# Shaping a helical minibinder against a Corallococcus DUF2019 protein

The binder covers a mostly helical surface on a DUF2019 domain-containing protein from Corallococcus. Aromatic and aliphatic side chains lie among polar and charged ones there, with loops at either end.

Target sequence: MTLEALVKQFADNVAAQTDAIFKPGADPDDRHGDLYIQAFKELRALGDSGREALASLFTHPRADVRVAAASFLLRYRTAEAKAILDEVAQRKGFFAFEAGQALKRWEEGTWALDPE

Starting binder, 70 residues: LSKEEIEEVEKEVTAIFEEYQNKLLDLVIEEVGGLSEKEIEDIRKKLANHKKELKEEQINYKLRQKAKQQ

Predicted complex (target, then binder):
């Protein structure tokens, strides 16, 4: 599967998981969650090439996609990822809380996502 | 690391993530409104998967740090 196809799988399934979280009965086994994690794991296995491809999502129109990409890239694209998370954290609701938690764990030195 | 030490880290991280998932669930309940107990449980299961990768990475990170201290 190409880098572009993996990035599209990540983004589309993050968005679909979000939609399903807020729609009772939708995606009861969280298949969208499994699919974007699978895409991320394949991108991570490609090393810096996969991380660079994922970083193209920093300009995605959906905040949930930007937050997810930023969260996975915090260790490798720190300034860019922090800027995205900070902007979303200024809002209210689900993703503002998630962005704030990611920033909190990063500042505390307990951030573990994609440690290599 | 001993089996006890591994289980202690797993329990600690699991408790943190349960608290996090509960806060996310509250936000969904507030946003959607009118959810039945079954609908809430379905959403809870989806939220548990939502953070699975972060939880696994956090456990591994803490285990590595604990091993270095010994």

The binder's first helix lies along target Phe22, Phe94 and Phe97. Its second runs from target Pro24, past Ile21, Gln17 and Ile37, to the loop spanning Gly109 to Pro115.

All structures and binding effects described here are inferred by computation, not measured. Every mutation is in the binder, and each variant is built on and compared with the current lead, the best design up to that point.

## p.Glu53Tyr

Binder Glu53, on the second helix, rests against target Ile37 and forms a salt bridge with Lys41. With tyrosine here, predicted affinity rises sharply, and the variant becomes the current lead. The ring touches target Ile37, Lys41, Phe72 and Leu113. Covering this largely nonpolar patch probably repays the loss of an exposed charge pair.

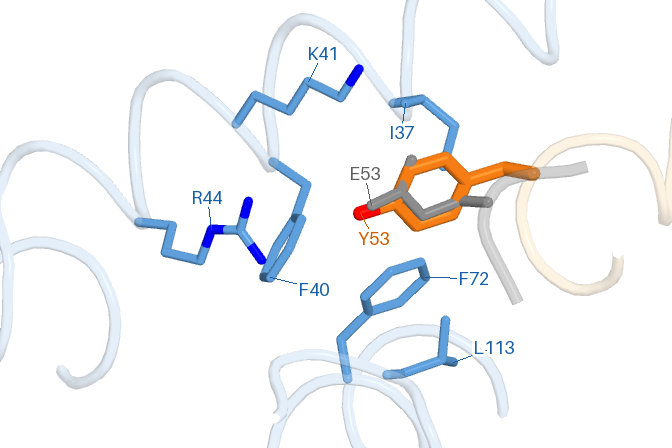
p.Glu53Tyr, with the old side chain gray, the new one orange, and target residues including Ile37, Lys41, Phe72 and Leu113 blue. In every panel, a dashed line is a polar contact in that particular model; the text goes by what most predictions agree on, which may be fewer bonds.

## p.Glu57Ile + p.Arg64Met

Further along that helix, binder Glu57 contacts target Leu113, while binder Arg64 grazes target Pro115. The pair is predicted to weaken binding and is dropped. Isoleucine reaches target Leu113 and Pro115, but methionine finds no lasting partner. Binder Tyr53 loses target Leu113, and binder Tyr61 its hydrogen bond, so disturbed neighbours may account for the cost.

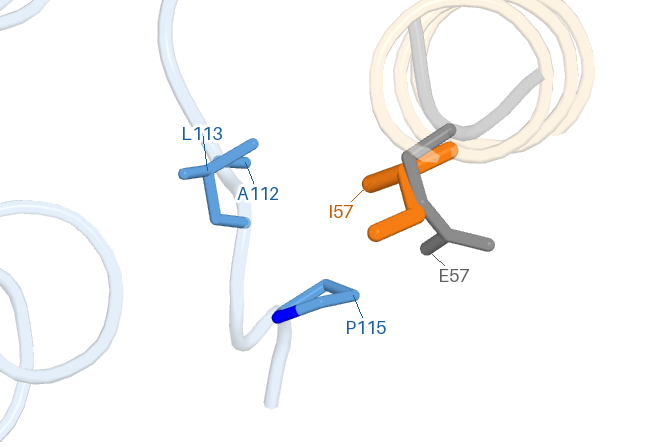
p.Glu57Ile beside target Ala112, Leu113 and Pro115.

## p.Tyr61Phe

Binder Tyr61, late in the second helix, lies against target Thr110 and Ala112 and hydrogen-bonds to the Gly109 backbone. The phenylalanine variant is a better predicted binder and takes over as the current lead. The ring keeps its packing without the bond, and binder His50 gains contact with target Phe94. A hydroxyl must shed water to bond at an interface, and this one may not earn back that cost.

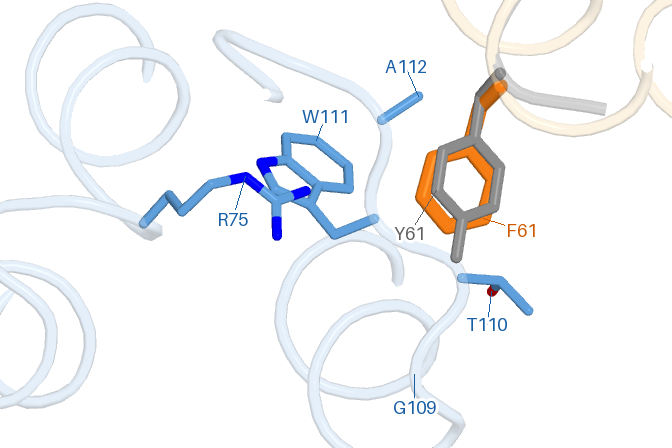
p.Tyr61Phe with target Gly109, Thr110 and Ala112.

## p.Leu27Lys + p.Phe61Lys

Binder Leu27, on the first helix, covers target Gly93, Phe94 and Phe97; binder Phe61 meets target Thr110 and Ala112. Predicted affinity falls steeply with the two lysines, and neither is kept. Binder Lys27 loses target Gly93, while binder Lys61 trades packing for backbone hydrogen bonds to target Gly109 and Trp111. Charges at formerly nonpolar contacts are likely costly, though their shares cannot be separated.

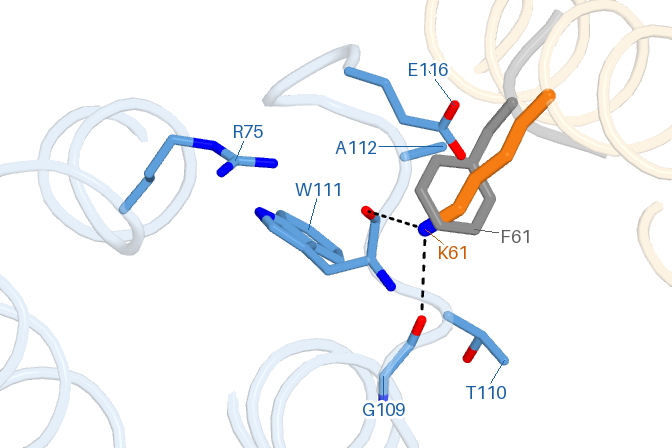
p.Phe61Lys near target Arg75, Gly109 and Trp111.

## p.Glu57Asp + p.Gln58Thr

Binder Glu57 touches target Leu113, and its neighbour Gln58 hydrogen-bonds to the target Thr110 backbone while resting on Ala112. Shortening both gives a much poorer predicted binder, so the current lead stands. Aspartate contacts target Ala112 and Leu113, but threonine loses the bond and only brushes Ala112. Insufficient reach is a plausible cause.

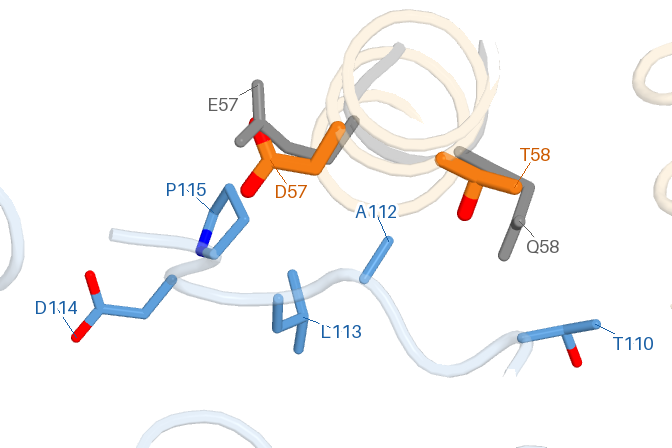
p.Glu57Asp + p.Gln58Thr facing target Thr110, Ala112 and Leu113.

## p.Leu24Trp

On the first helix, binder Leu24 sits against target Phe94 and Phe97. Tryptophan is predicted to weaken binding greatly and is set aside. It retains both partners and adds target Glu98, yet binder Lys46 loses target Ile21 and Asp27, and binder His50 loses target Phe94. The bulky ring may unsettle the adjacent helix.

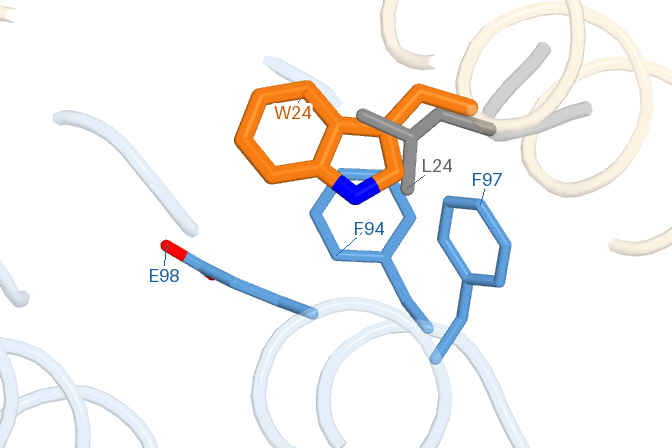
p.Leu24Trp with target Phe94, Phe97 and Glu98.

## p.His50Asn + p.Glu57Leu

Binder His50, midway along the second helix, hydrogen-bonds to target Gln17 and Glu98 and touches Ile21 and Phe94. Binder Glu57 meets target Leu113. Predicted affinity falls far below that of the current lead. Asparagine holds only target Gln17, leucine keeps Leu113, and binder Tyr53 parts from target Phe72 and Leu113. Losing histidine's bridging role probably matters, although either mutation could contribute.

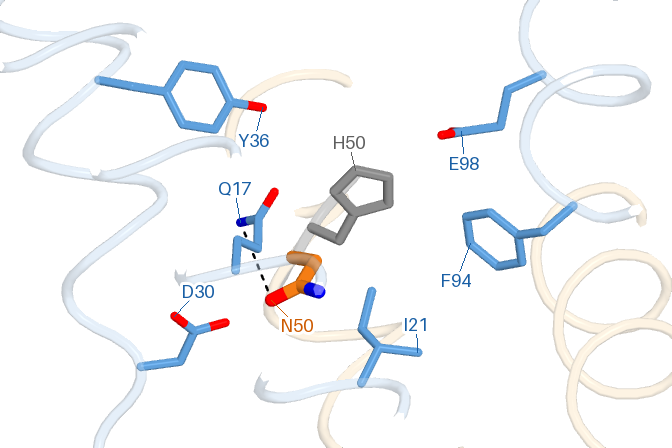
p.His50Asn among target Gln17, Ile21, Phe94 and Glu98.

## p.Lys23Leu + p.Gln58Asn

Binder Lys23, on the first helix, leans on target Phe97, and binder Gln58 engages target Thr110 and Ala112. This variant is a far poorer predicted binder and goes no further. Leucine keeps the ring contact, but binder Leu27 slips off target Gly93 and Phe94. Asparagine, one methylene shorter than glutamine, loses the backbone hydrogen bond and merely skims the loop. Both sites may therefore loosen.

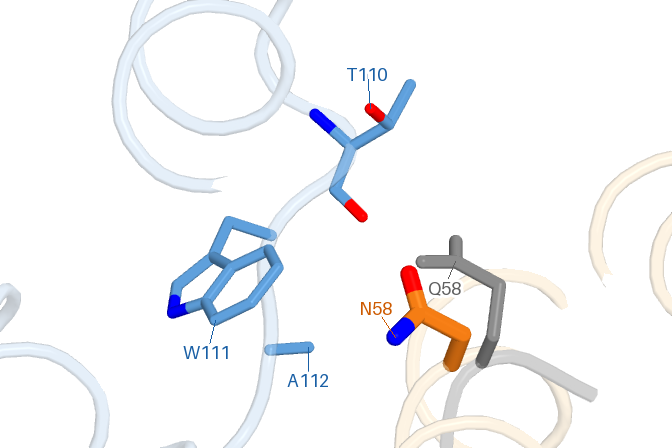
p.Gln58Asn alongside target Thr110, Trp111 and Ala112.

## p.His50Trp

Tryptophan replaces binder His50, which links target Gln17 and Glu98. Predicted affinity falls, and histidine stays. The larger ring spreads over target Gln17, Thr18, Ile21, Phe94 and Phe95 but makes neither hydrogen bond. Extra packing apparently cannot replace well-placed polar atoms here.

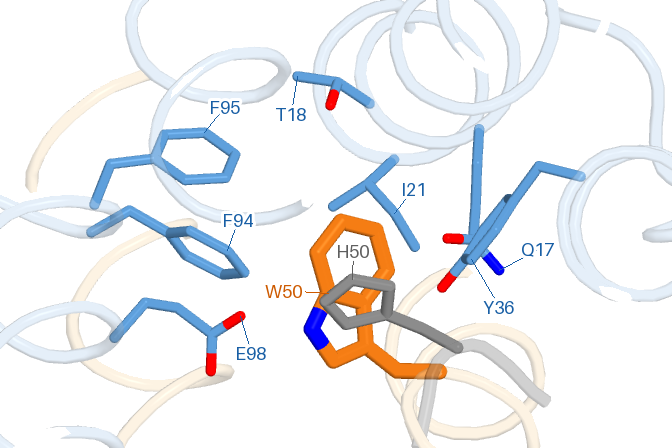
p.His50Trp with target Gln17, Ile21, Phe94, Phe95 and Glu98.

## p.Lys23Leu

Binder Lys23, which lies on target Phe97, now changes to leucine alone. The mutation is predicted to weaken binding and is not retained. The local contact survives, but binder Leu27 again loses target Gly93 and Phe94, and binder Val28 loses target Ile21. Leucine may alter how the first helix settles.

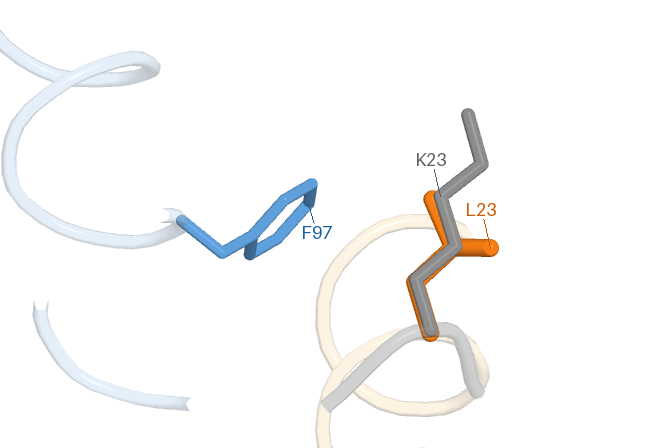
p.Lys23Leu next to target Phe97.

## p.Leu47Met + p.His50Ala

Binder Leu47 and His50, a helical turn apart, both touch target Ile21 and Phe94, and the histidine also bonds to Gln17 and Glu98. The result is a poorer predicted binder, leaving the current lead in place. Methionine keeps only target Phe94, while alanine offers just a backbone hydrogen bond to target Asp30. The middle of the interface is probably left underfilled.

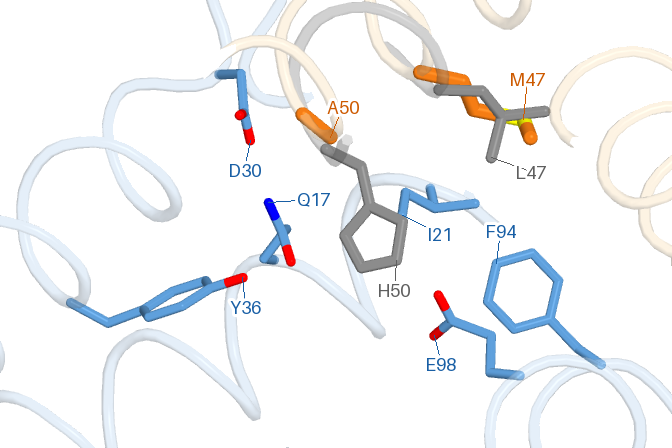
p.Leu47Met + p.His50Ala near target Gln17, Ile21, Asp30 and Phe94.

## p.Glu57Ala

Binder Glu57, in contact with target Leu113, is trimmed to alanine. Predicted affinity falls, so glutamate remains. Alanine touches target Ala112 instead, and binder His50 loses its packing against target Glu98. Glutamate's length or charge may help, but the contacts do not settle which.

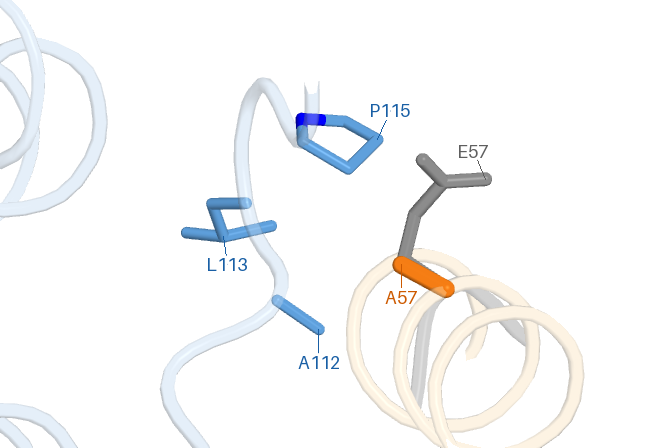
p.Glu57Ala opposite target Ala112, Leu113 and Pro115.

## p.Tyr20Pro

Within the first helix, binder Tyr20 rests on target Phe97 and Gln101. Proline is predicted to weaken binding severely and is discarded. It touches the same partners, but binder Leu27 comes away from target Gly93 and Phe94. Proline lacks the amide hydrogen needed for helical bonding, so backbone distortion is a likely cause.

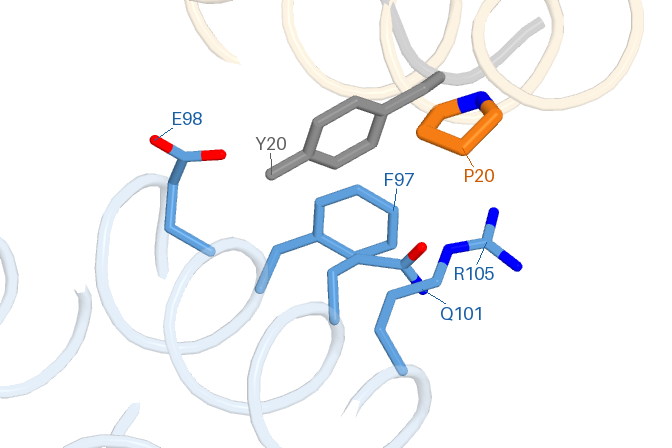
p.Tyr20Pro with target Phe97, Glu98 and Gln101.

## p.Lys46Gln

Binder Lys46, on the second helix, lies over target Ala20 and Ile21 and hydrogen-bonds to the backbones of Ala20 and Asp27. Glutamine brings a large fall in predicted affinity and is not adopted. It bonds to the target Gln17 backbone instead, while binder His50 loses target Ile21 and Phe94. Lysine's long chain and charged tip may seat the helix better against the target's carbonyls.

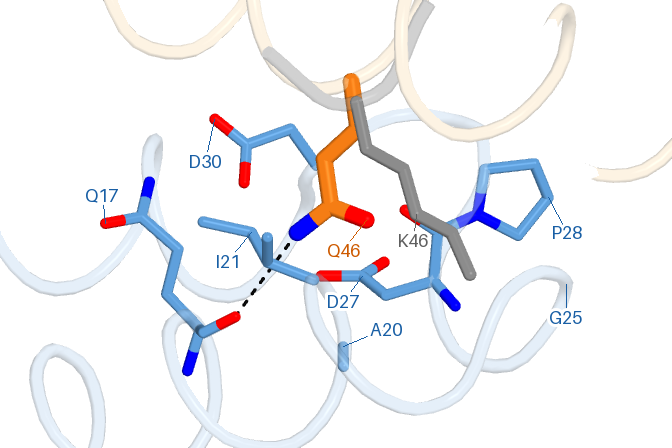
p.Lys46Gln amid target Gln17, Ala20, Ile21 and Asp27.

## p.Tyr20Ile + p.Lys51Thr

Binder Tyr20 contacts target Phe97 and Gln101, and binder Lys51, on the second helix, forms a salt bridge with target Glu98. Together the mutations are predicted to strengthen binding, and both enter the current lead. Isoleucine only grazes target Phe97, Gln101 and Arg105, and threonine has no persistent contact. Binder Leu24 gains target Glu98, but the contacts do not readily explain the improvement, and neither mutation can be credited alone.

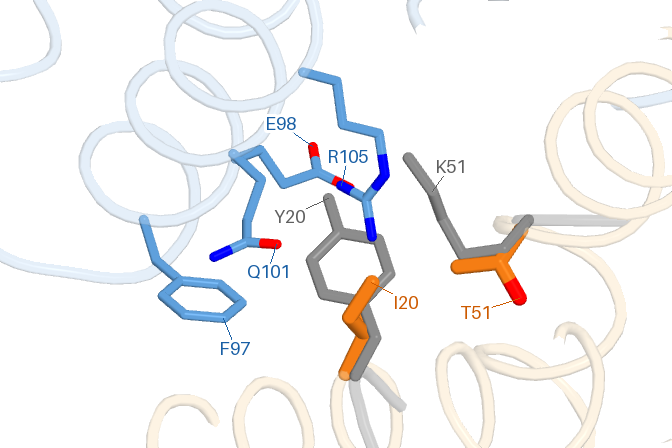
p.Tyr20Ile + p.Lys51Thr beside target Phe97, Glu98, Gln101 and Arg105.

## p.His50Ala

In the new current lead, binder His50 still bonds to target Gln17 and Glu98 and touches Ile21 and Phe94. Alanine alone makes a poorer predicted binder and is left behind. Those contacts give way to a hydrogen bond from its backbone to target Asp30. This supports the inference that histidine's combination of shape and polarity suits the site.

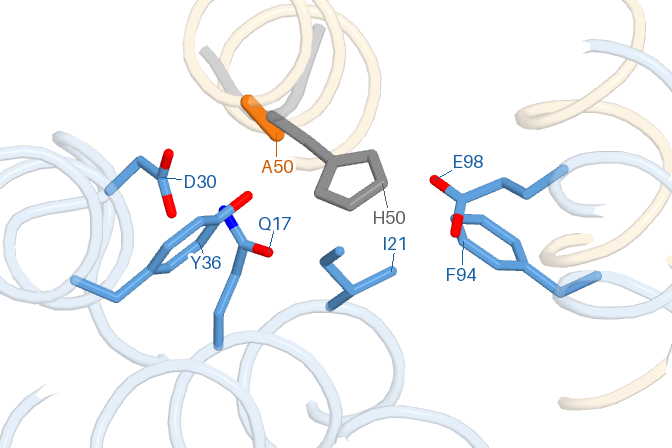
p.His50Ala with target Gln17, Asp30, Phe94 and Glu98.

## p.Lys23Val

Valine replaces binder Lys23 against target Phe97. Predicted affinity is essentially unchanged, and the current lead keeps lysine. Valine preserves the contact, although binder Leu27 loses target Phe94. Since leucine fared worse in an earlier lead, shape may matter more here than charge.

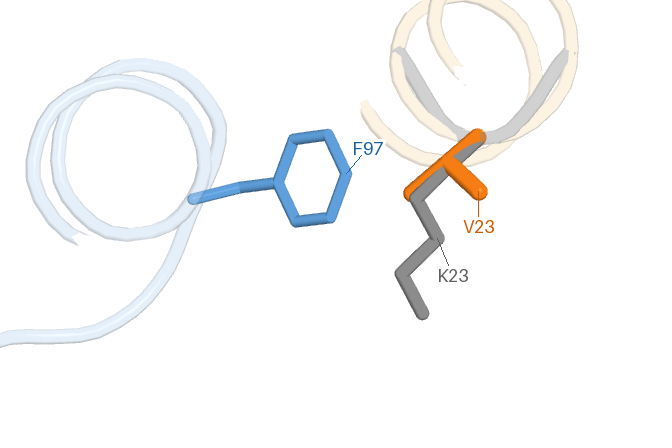
p.Lys23Val beside target Phe97.

## p.Glu39Val

Early in the second helix, binder Glu39 touches target Pro24. Valine leaves predicted binding about the same and is not carried forward. It also meets the proline, while binder Leu35 loses that contact and binder Asn49 gains a hydrogen bond to target Asp30. This peripheral position seems to accept either side chain.

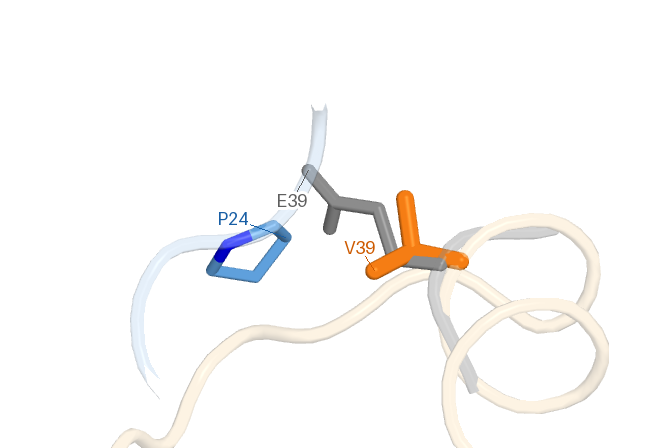
p.Glu39Val next to target Pro24.

## The resulting design and what the target wants

The best design overall carries p.Tyr20Ile + p.Lys51Thr + p.Glu53Tyr + p.Tyr61Phe. It is a far better predicted binder than the start, and its interface is modelled with confidence.

Final sequence: LSKEEIEEVEKEVTAIFEEIQNKLLDLVIEEVGGLSEKEIEDIRKKLANHTKYLKEEQINFKLRQKAKQQ

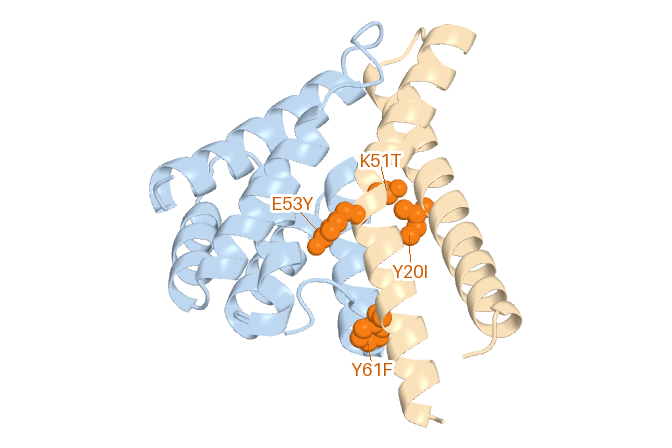
The whole final complex, with the target pale blue, the binder pale orange and side chains that differ from the start as orange spheres.

On the binder's second helix, the predictions favor aromatic packing at two positions. Tyr53 covers the patch formed by target Ile37, Lys41, Phe72 and Leu113, and binder Phe61 lies on target Thr110 and Ala112 with no need for a hydroxyl. In the middle, they favor binder His50, which bonds to target Gln17 and Glu98 while sharing Ile21 and Phe94 with binder Leu47. Long polar side chains are preferred at binder Lys46 and Glu57, and probably Gln58, though that position changes only in paired mutations.

On the first helix, the predictions favor keeping binder Leu24, and probably Leu27, against target Phe94 and Phe97. Binder Ile20 and Thr51 are supported only as a pair, and binder positions 23 and 39 tolerate valine.

The predictions argue against proline at binder position 20, leucine at 23, tryptophan at 24, lysines at 27 and 61 together, and every tested replacement of His50. They also caution against judging a side chain by its own contacts, which can survive while packing elsewhere is lost.